# Side-chain changes in a minibinder against phasin

The target is phasin from Methylobacterium.

Target sequence: MSTNSGPEAANDTRESAEKGIETARAAFSNLLSTARKVAEAVQTSTNTSQSTAGTAVNRGFDYAEQHIAATLDLAHKMVHAKDAKEAIGLQGEYMRSQIETLQAQAKELASLKPAPKG

Starting minibinder sequence: STLVEVLLAAVRKYVPDPERRRRYEELIRRFKEYVDENDPNVVKFRDFFRNLYDKAKSNELARFLLPVLLIAAMLVIAMTAVAAEMARAAN

Co-folded model of the target and the binder:
């Protein structure tokens, strides 16, 4: 096969992957928006937006948004990796780091304590 | 198929640890109690995730992204469930 087939196929795959990444971003943004609206309505109706539990829920949505952004940023890096070995390396390090981050965030949420009023 | 069914299929295929798989399945079952499968944003997310699930069979990027995005979906679902429980407790 000629070199034209290789480079052009790789560029088409990159453009398709970039579109897929942006589709994923929109899909998760839509889901997050719906979930936040439900949580906001609950917090408003129960006057708990400033409570420890309300803070924890809002923190959790921020963590989820951060994880989505980091995942999609890594997907972008993988699309632009020079070869498969680099992409696999990014994959492995990110997955290990992601698990550790989720565990740390869970501990942060668990450590939130209701502050006594007054 | 529904978003709930798509997520269950993904968990069963891509989460090998039995304890974690059971926890995710329970979260999805609780989510079923709150989700409106006819909500346009839910339908769009279902279609996206189903397409990702299908592409993971042959596409390396999709195969990598599916488990990580599944974790992100579980986080969103868990936070929605916590908010719903707060409503019940605060009543």
């Amino acid at each position: 096969m000629s070199t034209n087939s290789g480079p052009e196929a790789a560029n088409d795959t990159r453009e398709s992957a970039e579109k897929g990444i942006e589709t994923a971003r929109a899909a998760f943004s839509n889901l997050l928006s719906t979930a936040r609206k439900v949580a906001e309505a609950v917090q408003t109706s129960t006057n708990t937006s400033q409570s420890t539990a309300g803070t924890a829920v809002n923190r959790g949505f921020d963590y989820a948004e951060q994880h989505i952004a980091a995942t999609l940023d890594l997907a972008h890096k993988m699309v632009h990796a020079k070869d498969a070995k680099e992409a696999i390396g990014l994959q492995g390090e990110y997955m290990r780091s992601q698990i550790e981050t989720l565990q740390a965030q869970a501990k942060e949420l668990a450590s939130l304590k209701p502050a006594p009023k007054g | 198929s529904t978003l709930v069914e798509v997520l269950l299929a993904a968990v069963r295929k891509y989460v090998p640890d039995p304890e974690r798989r059971r926890r995710y399945e329970e979260l999805i079952r609780r989510f079923k109690e709150y989700v409106d499968e006819n909500d346009p944003n839910v339908v769009k997310f279902r279609d996206f995730f189903r397409n990702l699930y299908d592409k993971a069979k042959s596409n390396e990027l999709a195969r990598f992204l599916l488990p990580v995005l599944l974790i992100a979906a579980m986080l969103v679902i868990a936070m929605t469930a916590v908010a719903a429980e707060m409503a019940r407790a605060a009543n």

Every structure and binding effect described here is a computer prediction, not a measurement.

1. F64Q, in the binder's fourth helix, gives a far better predicted binder. The phenylalanine lies against target L74, M78 and Q91, whereas the glutamine makes a hydrogen bond to Q91. Its neighbors adjust too: binder L65 reaches target M78, binder V68 shifts from target T71 to L74, and binder A72 picks up T71. A slimmer, polar side chain may suit the spot beside Q91 and let the helix settle more comfortably. F64Q is carried forward.

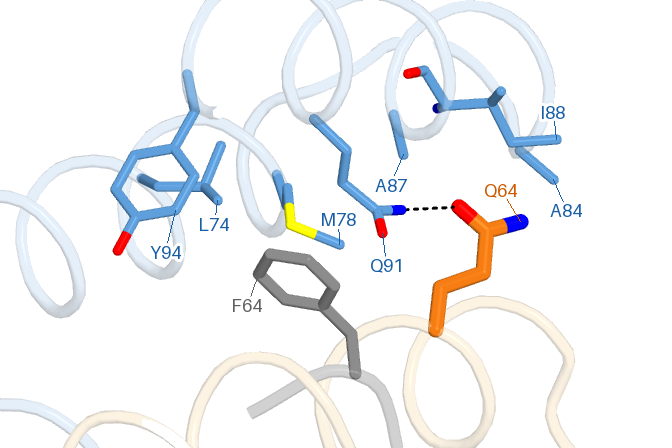
F64Q with target L74, M78, A84, A87, I88, Q91 and Y94, showing the old side chain in gray, the new one in orange and the target's residues in blue. Only one of the repeated predictions is pictured each time, with dashes for its possible hydrogen bonds; only those that persist from model to model count as bonds in the text.

2. L75T, midway along helix 4, leaves predicted binding about level with the best design so far. Leucine contacts target H67 and I68, while threonine contacts A64 and H67. The hydrogen bond from binder Q64 to target Q91 also disappears at no clear cost, which suggests that this bond alone does not explain the gain from F64Q. L75 stays.

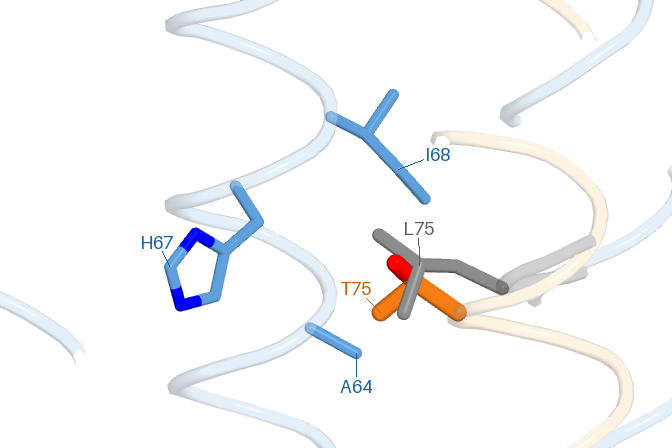
L75T beside target A64, H67 and I68.

3. A83I, further along helix 4, has a strongly negative predicted effect. The alanine's methyl group nestles against target A35 and V38, and with isoleucine the binder can no longer be placed reliably on the target. Alanine lets helices approach each other closely, so a larger, branched side chain probably holds them apart. A83 is retained.

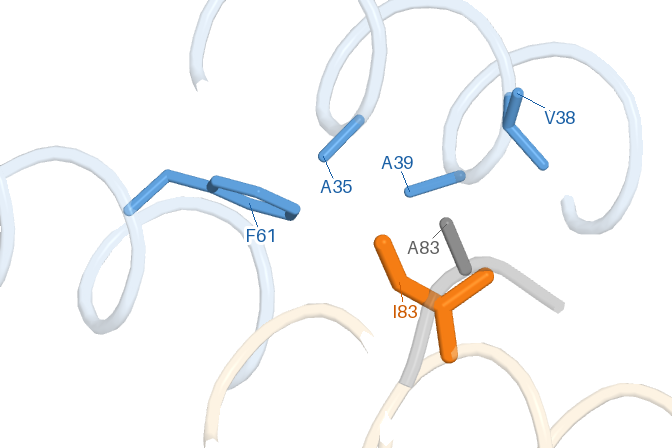
A83I with target A35, V38, A39 and F61.

4. N41T/L61E, in helices 3 and 4, is a much poorer predicted binder. In the best design so far, binder N41 hydrogen-bonds to target N30 and rests against N30 and L31, while binder L61 meets target M78 and V79. The variant has no dependable bound structure. Threonine may be too short to keep the hydrogen bond, and glutamate would put a charge on a greasy patch. Either or both could be responsible, and neither is kept.

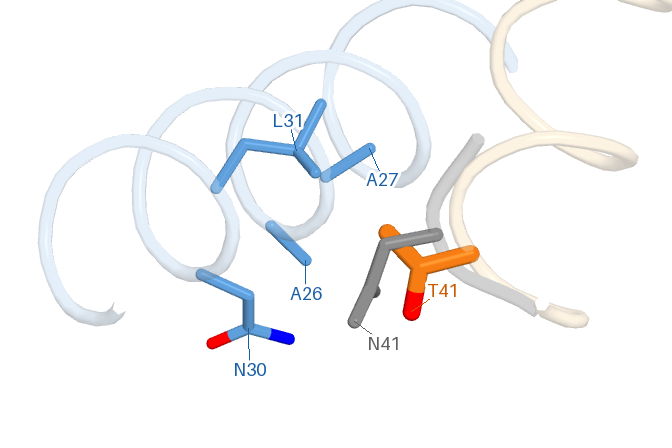
N41T, with the variant laid onto the earlier design's pose, near target A26, A27, N30 and L31.

5. L69V/A90W, both in helix 4, also has a large negative effect on predicted binding. Binder L69 sits just within reach of target F28, T71, L72 and A75, and binder A90 grazes target V42 and T46. How the variant would dock is uncertain. Valine might leave a hollow in the hydrophobic packing, or tryptophan might be too bulky at the helix's end, but the pair does not separate these possibilities. Both mutations are dropped.

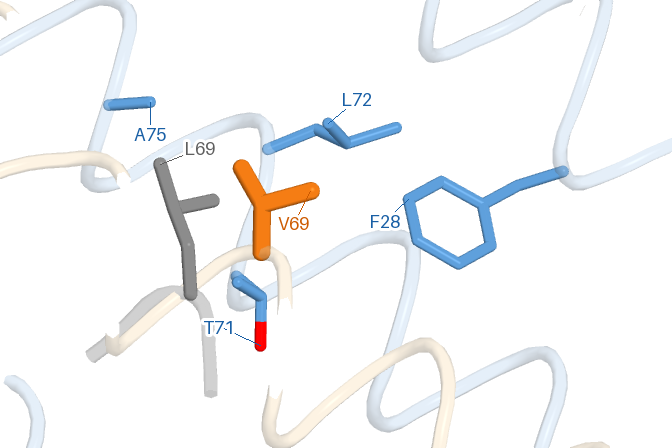
L69V among target F28, T71, L72 and A75.

6. L75V is about neutral for predicted binding. Valine preserves the leucine's contacts with target H67 and I68 and adds A64. As with threonine, a shorter, branched side chain seems to fit this part of helix 4 without offering an advantage, so leucine remains.

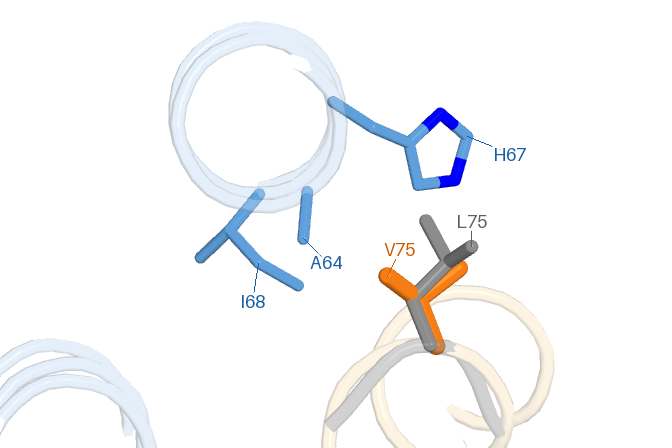
L75V next to target A64, H67 and I68.

7. I71D, in helix 4, makes a better predicted binder. Neither the isoleucine nor the aspartate has a consistent contact with the target, although binder L75 now reaches target A64. The contacts do not really explain the gain, since reaching A64 brought no benefit in the variants at position 75. One possibility is that a charged group suits this position's exposure to water better than a hydrophobic one. I71D joins F64Q in the best design so far.

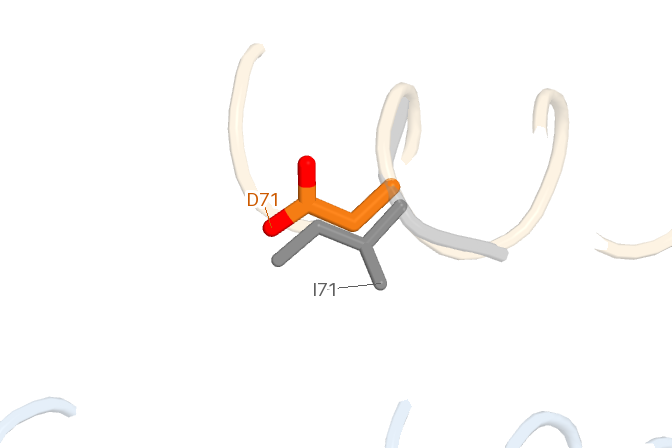
I71D on the binder, with no target residue close enough to be drawn.

8. K44L, in helix 3, makes little difference to predicted binding. Lysine only brushes target A27, while leucine settles against target T23. This small hydrophobic contact probably lies too near the rim of the interface to add much, and K44 is kept.

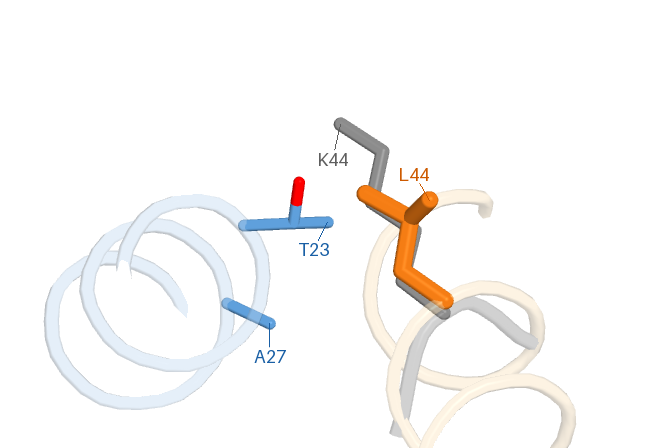
K44L alongside target T23 and A27.

9. A83W yields a far poorer predicted binder. The close fit of alanine against target A35 and V38 gives way to a complex with no reliable arrangement. Both an aliphatic and an aromatic replacement have now done badly here, which points to a lack of room: extra hydrophobic surface is of little use if it keeps the helices from meeting. Alanine stays.

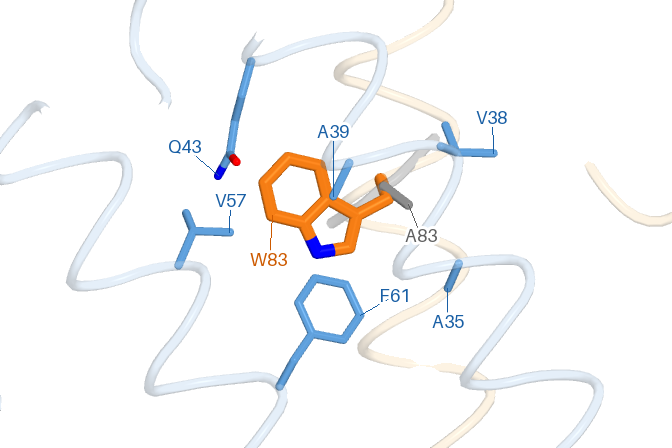
A83W with target A35, V38, A39, Q43, V57 and F61.

10. E26R, in helix 2, has essentially no predicted effect. Neither side chain keeps up any contact with the target. Reversing a charge is a big chemical change, but away from the interface it apparently matters little. The mutation is not adopted.

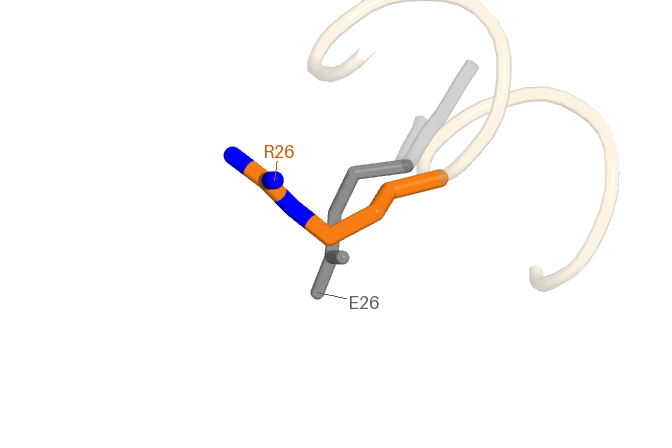
E26R on the binder, with no target residue near enough to show.

11. A90F, at the end of helix 4, is about as good a predicted binder as the best design so far. Where alanine only skims target V42 and T46, phenylalanine lies against both and against S45. There appears to be room for a ring here, but contacts at a helix tip, which often frays, may be worth little. A90 remains.

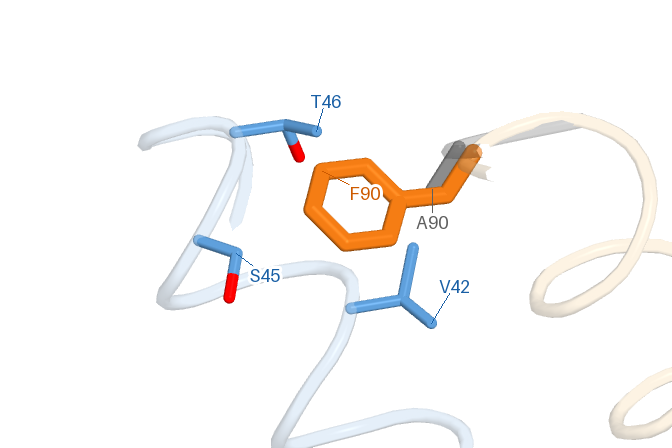
A90F beside target V42, S45 and T46.

12. K44L/A87L, in helices 3 and 4, leaves predicted binding much as it is. Binder L44 makes only glancing contact with target T23 and A27 this time. Binder L87 turns the alanine's faint contact with target V38 and V42 into a firmer one. Position 87 thus seems to have more space than position 83, one helical turn away, but the pair brings no gain and is set aside.

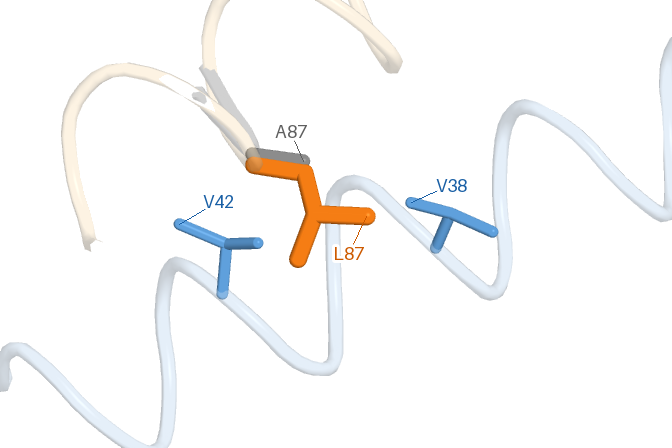
A87L with target V38 and V42.

13. F45L/A84R, in helices 3 and 4, has a positive predicted effect. Binder F45 contacts target A27, F28 and L31, while leucine keeps A27 and F28 and trades L31 for A24. Binder N41 also gains target A27, and binder F48 gains target I21. Position 84 has no lasting target contact as either alanine or arginine. The new contacts all involve helix 3, hinting that leucine lets it sit more snugly, but arginine could help through charge or solvent exposure, and neither mutation is tested alone. Both are carried forward.

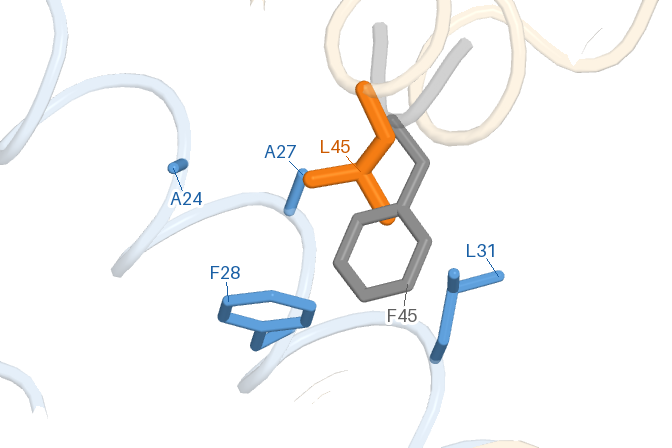
F45L among target A24, A27, F28 and L31.

14. L75A is neutral in its predicted effect. Leucine now spans target A64, H67 and I68, and alanine retains only I68. Meanwhile, binder D71 forms a hydrogen bond to target H67, which may offset the lost packing. Taken with the threonine and valine variants, this suggests that position 75 does not need a large side chain. The best design so far keeps L75.

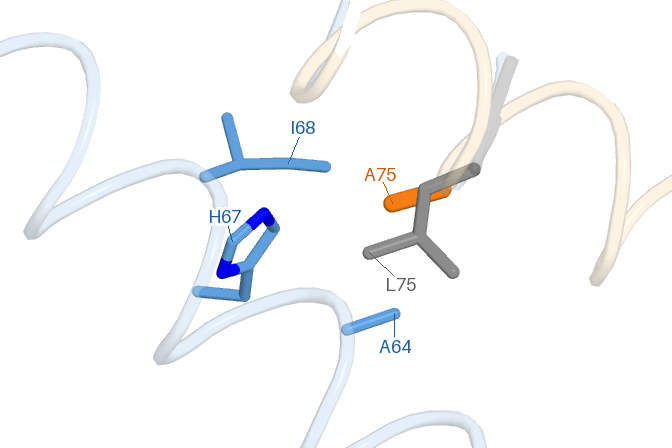
L75A near target A64, H67 and I68.

15. T80L, in helix 4, produces no appreciable change in predicted binding. Threonine lightly touches target L31 and A35, while leucine makes fuller contact with A35 alone. A nonpolar side chain is a reasonable match for these residues, but the exchange may simply trade one modest contact for another. T80 stays.

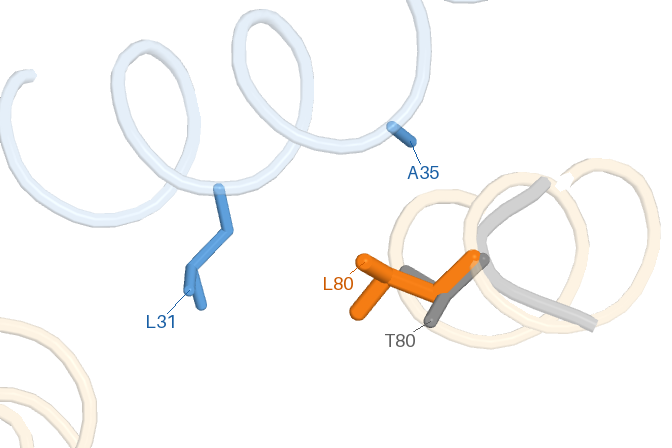
T80L next to target L31 and A35.

16. L45Y/A90Q is a poorer predicted binder. Tyrosine at binder position 45 holds on to target F28 and reaches L31 but gives up A24 and A27, and binder N41 loses target A27 as well. Binder Q90 leans on target V42 and hydrogen-bonds to S45. The lost contacts suggest that an aromatic ring fits the surface around the target's alanines less well than leucine, though a cost from A90Q cannot be excluded. Neither mutation is kept.

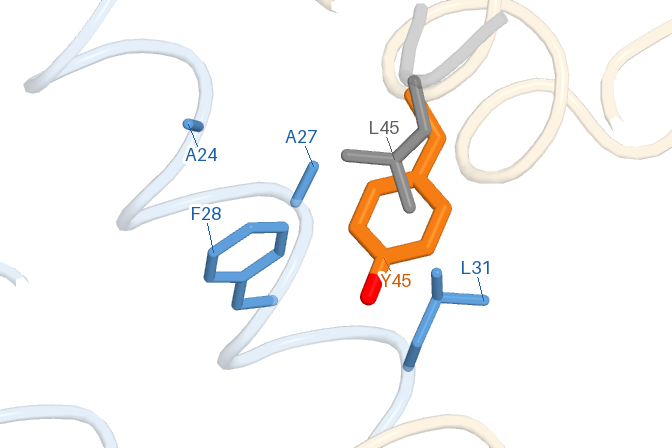
L45Y with target A24, A27, F28 and L31.

17. N41W, in helix 3, comes out about even in predicted binding. Asparagine contacts target A27, N30 and L31 and hydrogen-bonds to N30. Tryptophan covers the same residues plus A26 but lacks the hydrogen bond, and binder F48 loses target I21. The broader coverage may roughly balance these losses. N41 is retained.

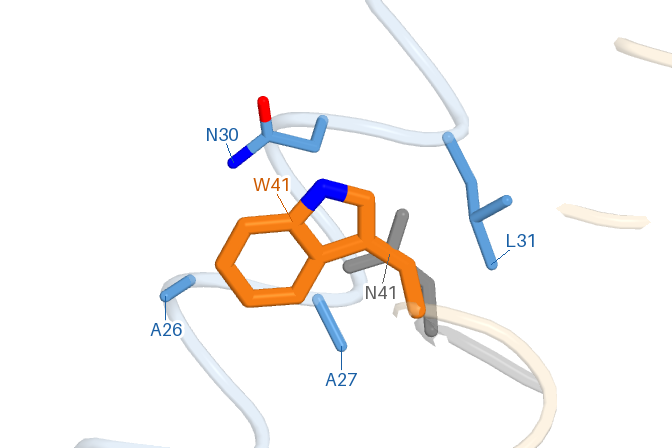
N41W beside target A26, A27, N30 and L31.

18. A90V leaves predicted binding essentially unchanged. Valine, like alanine, makes only marginal contact with target V42 and T46, so its extra carbons appear to find little to do. As with phenylalanine, enlarging this residue alone brings no benefit, and alanine stays.

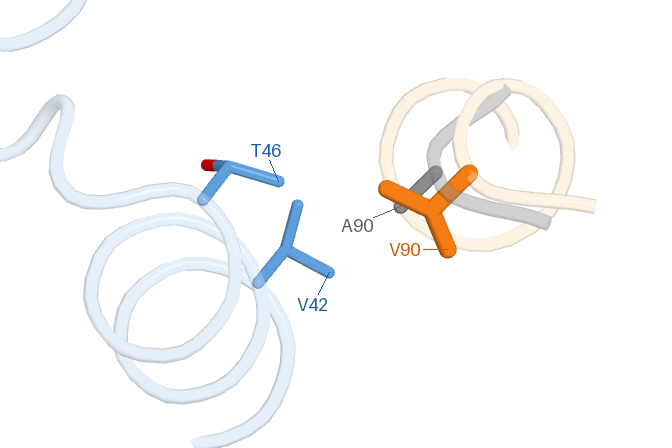
A90V near target V42 and T46.

The best design overall is variant 13, which carries F45L/F64Q/I71D/A84R. It is a far better predicted binder than the starting design, and its interface is modelled with confidence.

Final sequence: STLVEVLLAAVRKYVPDPERRRRYEELIRRFKEYVDENDPNVVKLRDFFRNLYDKAKSNELARQLLPVLLDAAMLVIAMTAVAREMARAAN

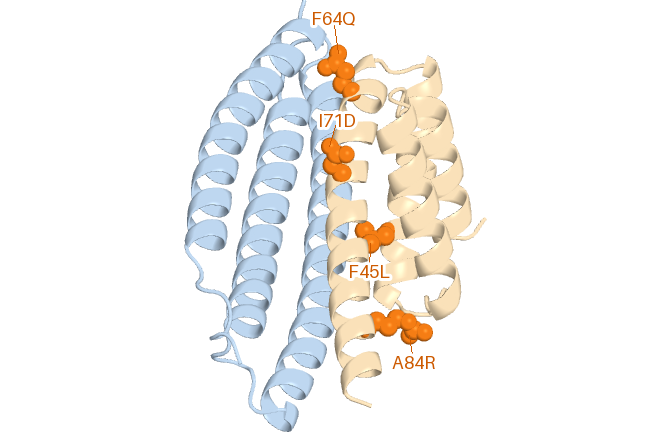
The whole final complex, with the target in pale blue, the binder in pale orange and the side chains that differ from the start as orange spheres.

The predictions favor a binder that lays a long, mostly hydrophobic face, built from helices 3 and 4, along phasin's helices. Target F28 is at its center, surrounded by binder L45, F49, A72, A73 and V76. To one side, binder L61, L65 and V68 cover the patch formed by target L74, A75 and M78. To the other, binder M79 meets target L32, F61 and A64, and binder M86 meets target A39, V42 and V57. Most of these positions are never varied, so their roles are inferred from the modelled structure.

The clearest preferences are for glutamine over phenylalanine at binder position 64, beside target Q91, and for a small alanine at position 83, against target A35 and V38. Aspartate is favored over isoleucine at binder position 71, even without a consistent target contact. Leucine at position 45, facing target A24, A27 and F28, is favored together with arginine at binder position 84. Binder position 41 accepts either a hydrogen-bonding asparagine or a broad tryptophan, and position 75 tolerates smaller side chains than leucine.

Above all, the predictions argue against bulk at binder position 83. They also disfavor N41T/L61E, L69V/A90W and, less severely, L45Y/A90Q, so keeping leucine at positions 45, 61 and 69 is the cautious choice, although that evidence comes only from paired mutations. Adding hydrophobic surface at binder positions 44, 80, 87 or 90 brings no predicted gain. This target appears to reward a close fit between helices more than larger side chains.